# Antibody edits against a DUF1236 protein

The target is a DUF1236 domain-containing protein from Hyphomicrobiales; the sequence shown may be one domain of it. The site combines a largely hydrophobic patch of strand and helix with loops bearing both charged and nonpolar side chains.

Target: MKEVHVAPVKEVDFTVSVGMTIPKKVRLERLPPRVVKIVPQYKGYRFFILADGRIVIVDPDALTIVYIIEA

Starting antibody Fv: VH: QVQLVQSGAEVKKPGSSVKVSCKASGYTYRTHYMSWVRQAPGQGLEWMGRILPILDGTNYAQKFQGRVTITADKSTSTAYMELSSLRSEDTAVYYCAREYRTPLLRGIMDYWGQGTTVTVSS VL: QSVLTQPPSASGTPGQRVTISCSGSSSNIGDTSVNWYQQLPGTAPKLLIYDNNKRPRGVPDRFSGSKSGTSASLAISGLQSEDEADYYCAAFDDSDETSVFGGGIKLTVL

In silico complex, binder last:
């Protein structure tokens, strides 16, 4: 079997901007404790990361984007 | 092209530590998870942990919690796995594997290093 | 022991279709997707199937995957001698954000 490559998958089919609601299918990740220590205003928030390197901070109860960290 | 090149074989005594390196090239290193997976002789694959370099966020398998430390050097695109308090049952081939990045899917290990053999013997 | 359960071995003859099973739980296979890896003797594993049934470029279409509930299957049609290898199922575990593997299955081509 030769070298294999995962074909590009459509990243997301929703608008990624602050205030927008995200679908439940997005797999939210827990912020590392070190990040929460540095920026405690994110306590209880989660994130996902986009292919372009942006980190998208989400309120997990409202499923809304609250902040975007640029790559 | 994506490449993962690991450090060479190690022979260690019980009670010591080993640190294996994995140098990545051909992709944006800091925003992809890197996993570490080991395989004891004649045994199956065993996931040890992962790191997301941009956040230095780690997660470890319960079995290795307290003994494994996974780190990343973003300036050299190199991941490290350190396993302490070595025992003979830690004799294995240790692999690094890049995870494909998508917010909808996790855990897809699409590129693997060549493996690093660690032998723990008296 | 492995978190995902696979039979230890399977066999077939050239041209046959073989099916390799994998069983997990709701927090891994049930809630997430299954990936499959092929490991030829003396080599690193290679991704064979991801997201239950998708083939990476370079993987022949005689390899196919499926998932039902907490179980998954890898099917190999038109079996060839070079398919003799170990096959691992894997999944992300949503409850603790870890990854888990099956115990692996040795496929012998007779």
């Amino acid at each position: 079997m030769k070298e294999v490559h995962v074909a590009p998958v459509k990243e997301v089919d929703f608008t990624v901007s602050v205030g927008m609601t995200i679908p439940k299918k997005v797999r939210l990740e827990r912020l590392p404790p070190r990040v929460v220590k540095i920026v405690p205003q994110y306590k209880g928030y989660r994130f996902f990361i986009l292919a372009d390197g942006r980190i998208v901070i989400v309120d997990p109860d409202a499923l809304t984007i609250v902040y975007i960290i640029e790559a | 092209q994506v490449q993962l090149v690991q450090s060479g074989a190690e022979v260690k005594k019980p009670g010591s530590s080993v640190k294996v390196s994995c140098k990545a090239s051909g992709y944006t290193y800091r925003t992809h998870y890197m996993s570490w997976v080991r395989q004891a002789p004649g045994q199956g694959l065993e996931w040890m942990g992962r790191i997301l370099p941009i956040l230095d966020g780690t997660n470890y398998a319960q079995k290795f919690q307290g003994r494994v430390t996974i780190t990343a050097d973003k300036s050299t695109s190199t991941a490290y796995m350190e396993l302490s308090s070595l025992r003979s049952e830690d004799t294995a081939v240790y692999y690094c594997a890049r995870e494909y990045r998508t917010p909808l899917l996790r855990g897809i290990m699409d590129y693997w290093g060549q493996g690093t053999t660690v032998t723990v013997s008296s | 022991q492995s978190v995902l359960t696979q039979p230890p071995s399977a066999s077939g003859t050239p041209g046959q279709r073989v099916t390799i099973s994998c069983s997990g739980s709701s927090s891994n296979i049930g809630d997430t997707s299954v990936n499959w890896y092929q490991q030829l003797p003396g080599t690193a594993p290679k991704l064979l199937i991801y997201d239950n049934n998708k083939r990476p470029r370079g993987v022949p279409d005689r390899f196919s995957g499926s998932k039902s509930g907490t179980s998954a299957s890898l099917a190999i049609s038109g079996l060839q001698s070079e398919d003799e290898a170990d096959y691992y199922c894997a999944a992300f575990d949503d409850s603790d954000e870890t990854s888990v593997f099956g115990g692996g299955i040795k496929l012998t081509v007779l």

All structures and binding effects here are model predictions, and experiments might show something different.

Binder residues are marked HC (heavy chain) or LC (light chain), and unmarked residues belong to the target. Numbering is sequential along each chain. Each variant is made from, and compared with, the best design so far, called the template.

## Variant 1

Q: Could you say whether HC Tyr33Met with HC Tyr100Asp is favourable for binding?

A: No, it is predicted to be unfavourable. In the template, HC Tyr33 hydrogen-bonds to Glu29, while HC Tyr100 lies against Val6 and Val9. Methionine lacks the hydroxyl, and aspartate probably suits the valines poorly, though the variant has no reliable pose to confirm this.

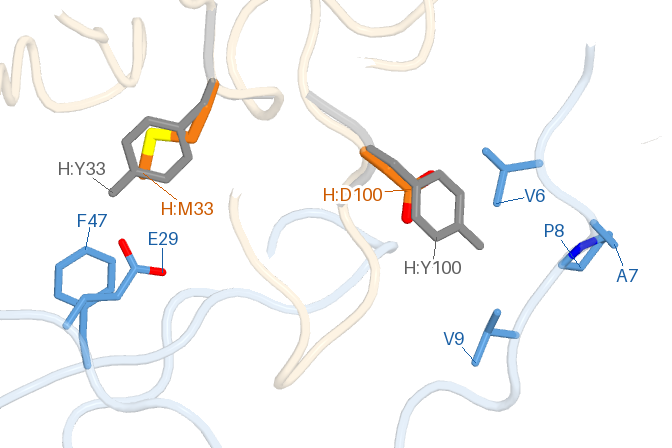
HC Tyr100Asp and HC Tyr33Met overlaid on the template's pose, with old side chains gray, new ones orange and target residues, including Val6, Val9 and Glu29, blue. Here and below, any dashes link polar atoms that lie close in one sampled model; the text follows the consensus of the predictions, so the two can differ.

## Variant 2

Q: Is HC Leu55Gln with HC Leu104Asp positive, negative or null for affinity?

A: Strongly negative, by prediction. HC Leu55 in CDR-H2 rests on the hydrophobic patch at Pro32, Val35, Phe47 and Ile55, and HC Leu104 in CDR-H3 meets Lys25 and Val26. The new pose is uncertain, but polar replacements plausibly give up nonpolar packing.

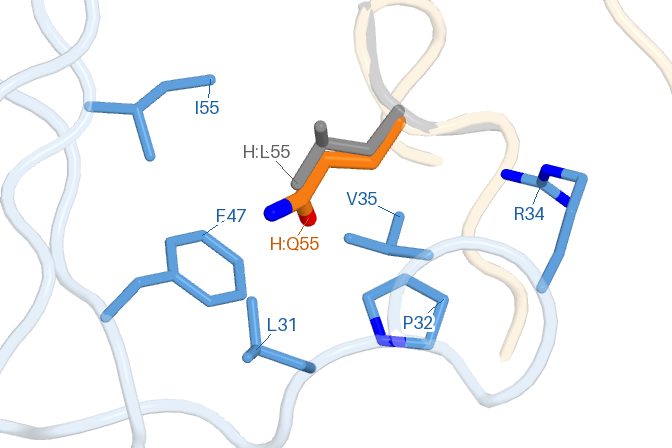
HC Leu55Gln overlaid on the template's pose, near target Pro32, Val35, Phe47 and Ile55.

## Variant 3

Q: Do HC Thr31Trp, HC Ile54Thr and HC Pro103Trp impair binding?

A: Yes, predicted binding is severely impaired. In the template, HC Thr31 touches Ile49 and Gly53, HC Ile54 meets Ile55, and HC Pro103 fits against Glu11 and Phe48. The tryptophans may be too bulky, and threonine offers less hydrophobic surface than isoleucine. The variant cannot be placed with confidence.

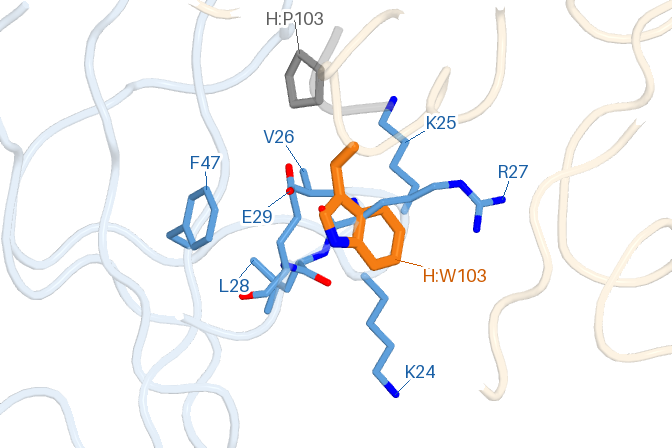
HC Pro103Trp overlaid on the template's pose, near target Val26, Arg27 and Leu28.

## Variant 4

Q: Is HC Tyr33Asn with HC Asp56Trp an upgrade over the template?

A: No, it is a large predicted downgrade. Asparagine may be too short to keep the hydrogen bond from HC Tyr33 to Glu29, and tryptophan removes the negative charge that HC Asp56 holds beside Arg34. Without a dependable pose, both explanations remain inferences.

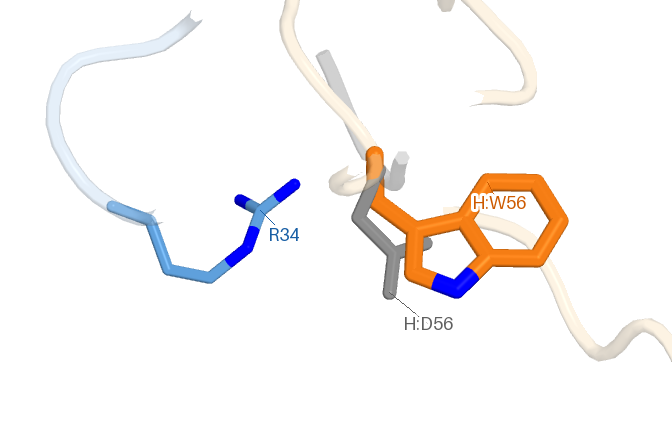
HC Asp56Trp overlaid on the template's pose, beside target Arg34.

## Variant 5

Q: Do HC Leu55Trp, HC Asp56Glu and HC Leu104Tyr weaken binding?

A: No, they greatly strengthen predicted binding. HC Trp55 keeps leucine's contacts and adds Leu31. HC Glu56, one carbon longer than aspartate, forms a salt bridge with Arg34. HC Tyr104 retains Lys25 and Val26, reaches Val12, and hydrogen-bonds to Arg27 through its backbone. Any of these could contribute, and all three enter the new template.

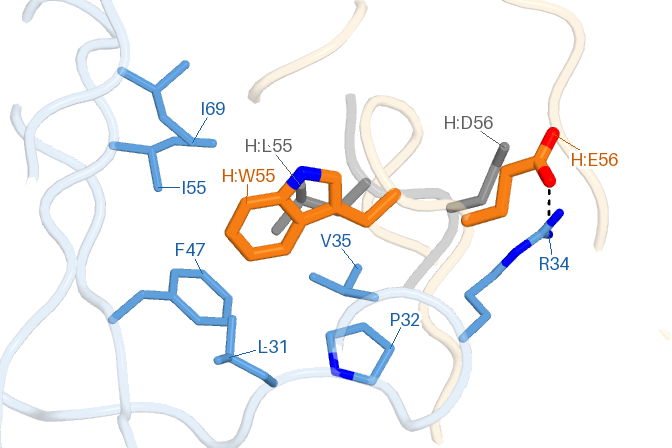
HC Leu55Trp and HC Asp56Glu with target Leu31, Arg34, Val35 and Phe47.

## Variant 6

Q: What is the net effect of HC Trp55Leu, HC Leu105Ile and LC Ser95Gly?

A: A net gain in predicted binding. The restored HC Leu55 gives up Leu31 but holds the rest of the patch, so tryptophan appears unnecessary there. HC Leu105 and LC Ser95 only graze Arg27 and Arg30, respectively, and their replacements make no lasting target contact. The contacts do not explain the gain. This variant becomes the template.

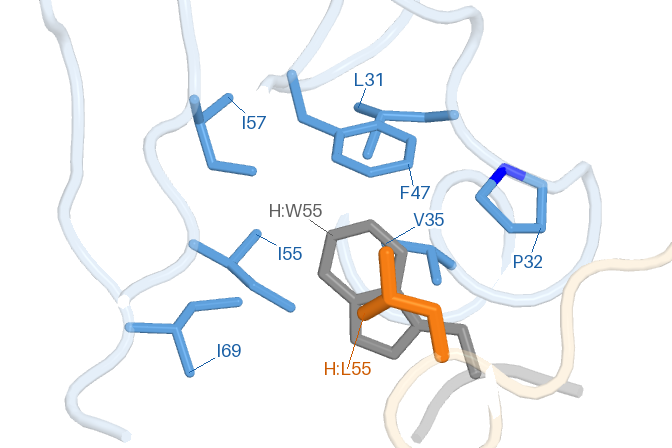
HC Trp55Leu with target Leu31, Pro32, Val35 and Phe47.

## Variant 7

Q: Would you call HC Tyr33Asp, HC Pro103Tyr and HC Tyr104Gln a favourable combination?

A: No, it is predicted to be highly unfavourable. HC Asp33 loses the hydrogen bond to Glu29 and may be repelled by that acid. HC Gln104 keeps Lys25 but lets go of Val12 and Val26. HC Tyr103 finds new packing on Val12, Phe14 and Val26 while leaving Phe48, which apparently does not compensate.

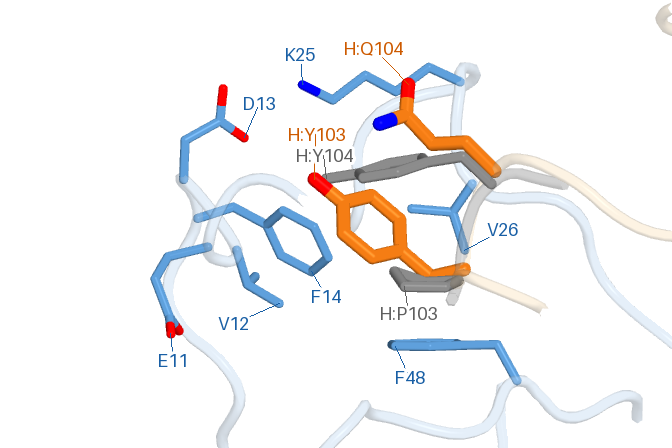
HC Pro103Tyr and HC Tyr104Gln with target Val12, Phe14, Lys25 and Val26.

## Variant 8

Q: How would you rate HC Tyr104Ala, HC Asp110Pro and LC Asp94Thr for affinity?

A: Strongly negative, as modelled. Alanine probably cannot span Val12, Lys25 and Val26 as HC Tyr104 does. Threonine lacks the charge that pairs LC Asp94 with Arg27. Proline in place of HC Asp110, which touches Val6, may distort the base of CDR-H3. No trustworthy pose emerges to test these ideas.

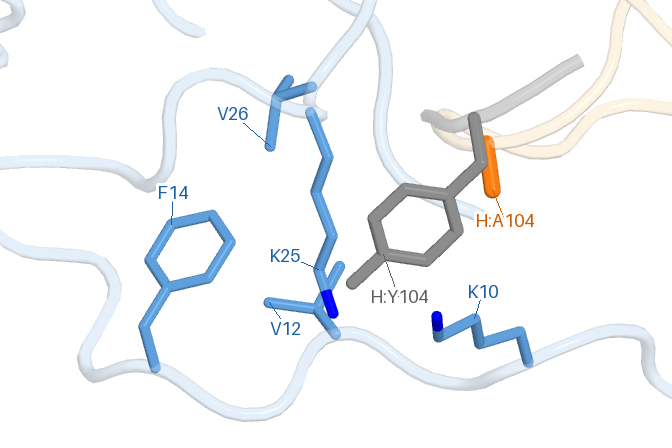
HC Tyr104Ala with target Val12, Lys25 and Val26.

## Variant 9

Q: Is binding impaired by HC Pro103Ala, HC Arg106Ile and LC Thr32Asn?

A: Yes, computed binding is impaired. HC Ala103 preserves proline's contacts, and LC Asn32 gains a hydrogen bond to Arg27. HC Ile106 loses the salt bridge to Glu29, although HC Arg101 forms one instead. Reduced packing around Glu29, or a looser loop without proline, might account for the decline.

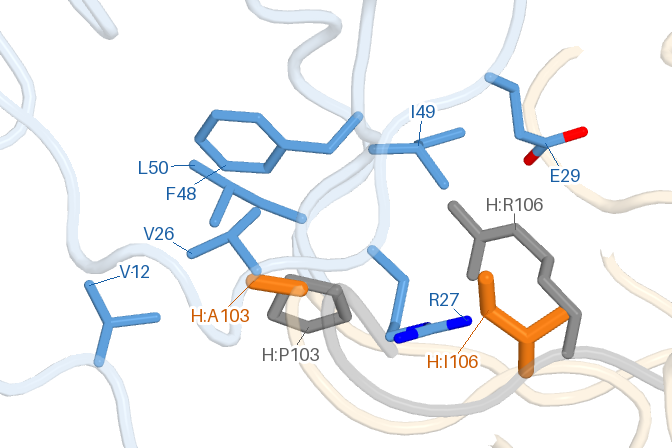
HC Pro103Ala and HC Arg106Ile with target Arg27, Glu29 and Phe48.

## Variant 10

Q: Do HC Arg30Val, HC Thr31Lys and HC Arg106Tyr upgrade the template?

A: No, they amount to a steep predicted downgrade. Valine cannot replace the side-chain hydrogen bond from HC Arg30 to the Ala71 backbone. Lysine may crowd the spot where HC Thr31 meets Gly53, and tyrosine lacks the charge that pairs HC Arg106 with Glu29. The variant's own contacts are unresolved.

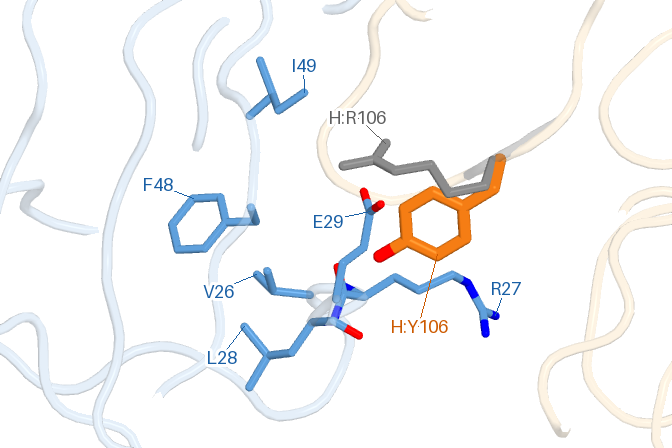
HC Arg106Tyr overlaid on the template's pose, near target Arg27 and Glu29.

## Variant 11

Q: Do HC Thr31Tyr, HC Tyr104Gln and LC Glu97Trp weaken binding?

A: Yes, predicted binding falls sharply. Glutamine removes the ring that HC Tyr104 lays against Val12, Lys25 and Val26. The new aromatics may fit poorly where HC Thr31 meets Gly53 and where LC Glu97 hydrogen-bonds to the Arg30 backbone. Removing a like charge near Glu29 seemingly offers no rescue, though the pose is uncertain.

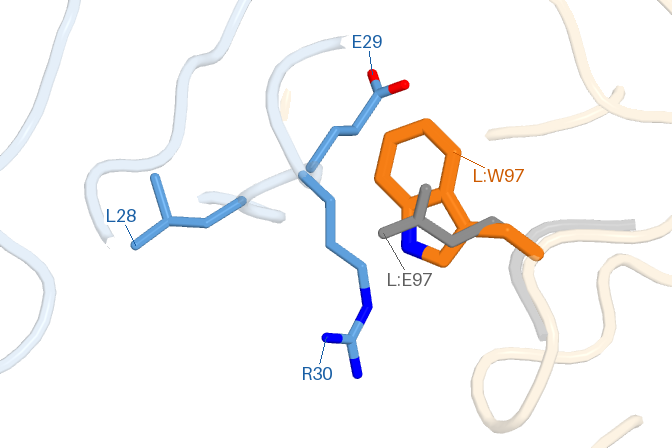
LC Glu97Trp overlaid on the template's pose, near target Glu29 and Arg30.

## Variant 12

Q: What net effect do HC Glu56Asp, LC Thr32Asp and LC Asp94Ser have on binding?

A: Essentially none is predicted. HC Asp56 keeps the salt bridge to Arg34. LC Asp32 gains a salt bridge to Arg27 while LC Ser94 loses one, so these changes may cancel. The template stays as it is.

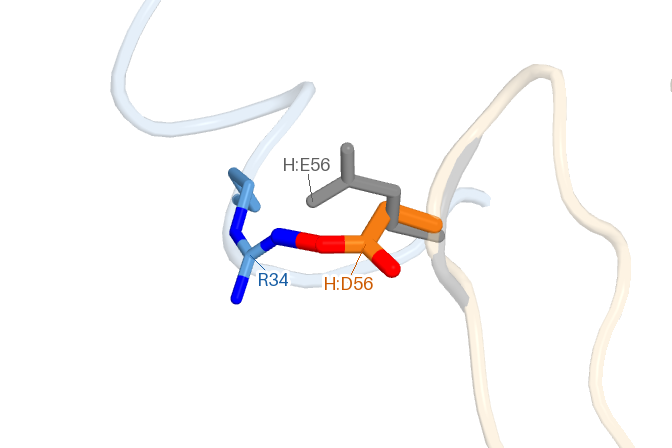
HC Glu56Asp beside target Arg34.

## Variant 13

Q: Could you say whether HC Tyr29Phe with LC Thr32Asp is favourable for binding?

A: Yes, it is predicted to be favourable. LC Asp32 turns a packing contact with Arg27 into a salt bridge, this time with LC Asp94 still present. Two acids around that arginine plausibly help, even though HC Arg106 now sits near its like charge and loses the bridge to Glu29. HC position 29 has no steady target contact before or after, but an indirect contribution is possible. Both edits enter the template.

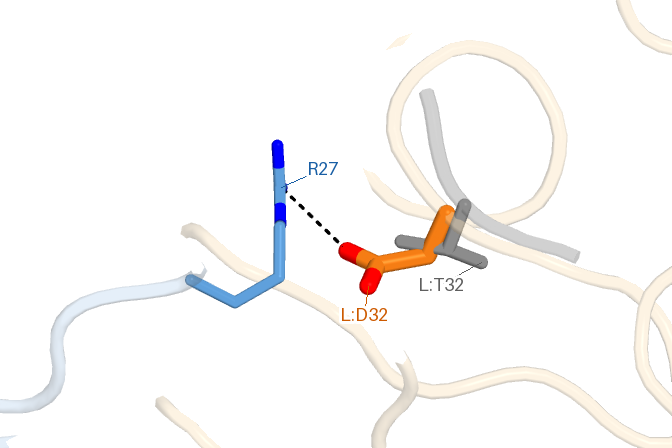
LC Thr32Asp beside target Arg27.

## Variant 14

Q: Is HC Arg50Tyr with HC Leu55Gly positive, negative or null for affinity?

A: Strongly negative, as computed. HC Arg50 forms a salt bridge with Glu29, which tyrosine only brushes. HC Gly55 keeps a backbone hydrogen bond to Arg34 but has no side chain to cover Pro32, Val35, Phe47 and Ile55. Either loss could drive the decline.

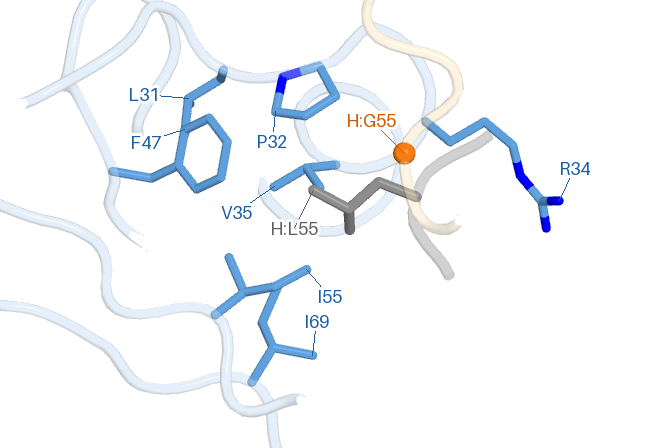
HC Leu55Gly with target Pro32, Arg34, Val35, Phe47 and Ile55.

## Variant 15

Q: Do HC Tyr33Arg, HC Leu52Ala and HC Ile54Tyr impair binding?

A: Yes, modelled binding is greatly impaired. In the template, HC Tyr33 bonds to Glu29 and touches Ile49, HC Leu52 covers Phe47 and Ile49, and HC Ile54 meets Ile55. Arginine could in principle pair with Glu29, but shrinking one hydrophobic side chain and enlarging another may spoil the fit on the strands. No reliable pose is found.

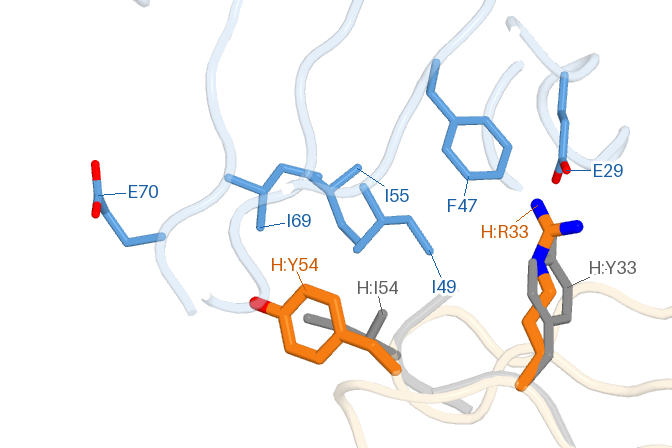
HC Tyr33Arg and HC Ile54Tyr overlaid on the template's pose, near target Glu29, Ile49 and Ile55.

## Variant 16

Q: Are HC Pro103Asn, HC Tyr111Ser and LC Asp31Arg an upgrade over the template?

A: No, they are a predicted downgrade. HC Asn103 keeps proline's contacts and adds a hydrogen bond to the Glu11 backbone. However, HC Ser111 loses the hydrogen bond to His5, and LC Arg31 brings positive charge close to Arg27. These costs may outweigh the added bond.

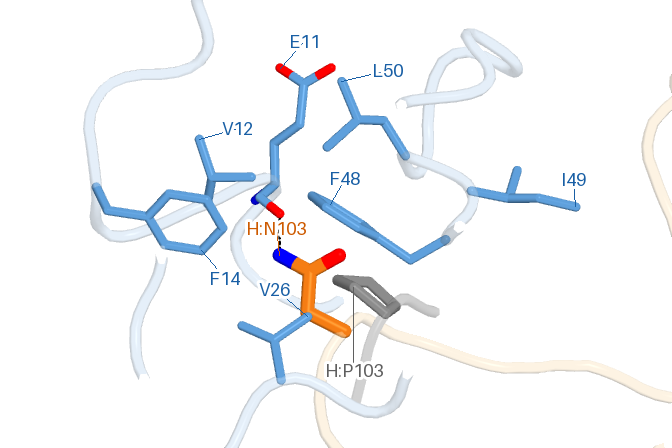
HC Pro103Asn with target Glu11, Val12 and Phe48.

## The best design

Variant 13 is the best overall, with far better predicted binding than the start. It carries HC Tyr29Phe, HC Asp56Glu, HC Leu104Tyr, HC Leu105Ile, LC Thr32Asp and LC Ser95Gly.

Final design: VH: QVQLVQSGAEVKKPGSSVKVSCKASGYTFRTHYMSWVRQAPGQGLEWMGRILPILEGTNYAQKFQGRVTITADKSTSTAYMELSSLRSEDTAVYYCAREYRTPYIRGIMDYWGQGTTVTVSS VL: QSVLTQPPSASGTPGQRVTISCSGSSSNIGDDSVNWYQQLPGTAPKLLIYDNNKRPRGVPDRFSGSKSGTSASLAISGLQSEDEADYYCAAFDDGDETSVFGGGIKLTVL

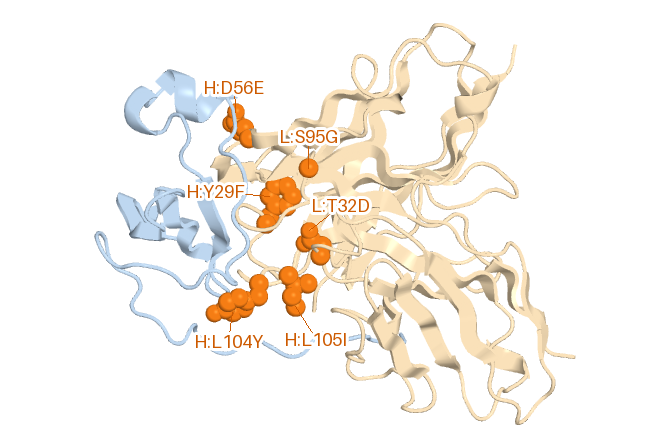
The whole final complex, with the target pale blue, the binder pale orange and side chains that differ from the start as orange spheres.

## What this target wants

Every variant combines edits, so preferences at single positions are inferred.

The predictions favour hydrophobic cover over Pro32, Val35, Phe47, Ile49 and Ile55, supplied by HC Leu52, HC Ile54 and HC Leu55, with tryptophan also tolerated at HC 55. In CDR-H3 they favour HC Tyr100 against Val6 and Val9, HC Pro103 against Phe48, and HC Tyr104 across Val12, Lys25 and Val26.

They also favour acids facing the target's arginines: LC Asp32 and LC Asp94 at Arg27, LC Glu97 at Arg30, and glutamate or perhaps aspartate at HC 56 for Arg34. Glu29 is best matched by the hydroxyl of HC Tyr33 and a positive partner such as HC Arg50.

The predictions disfavour combinations that put small or polar aliphatic residues at HC 55 or HC 104, replace HC Tyr33, add bulk at HC 31, or swap an acid near Arg27 for a positive charge.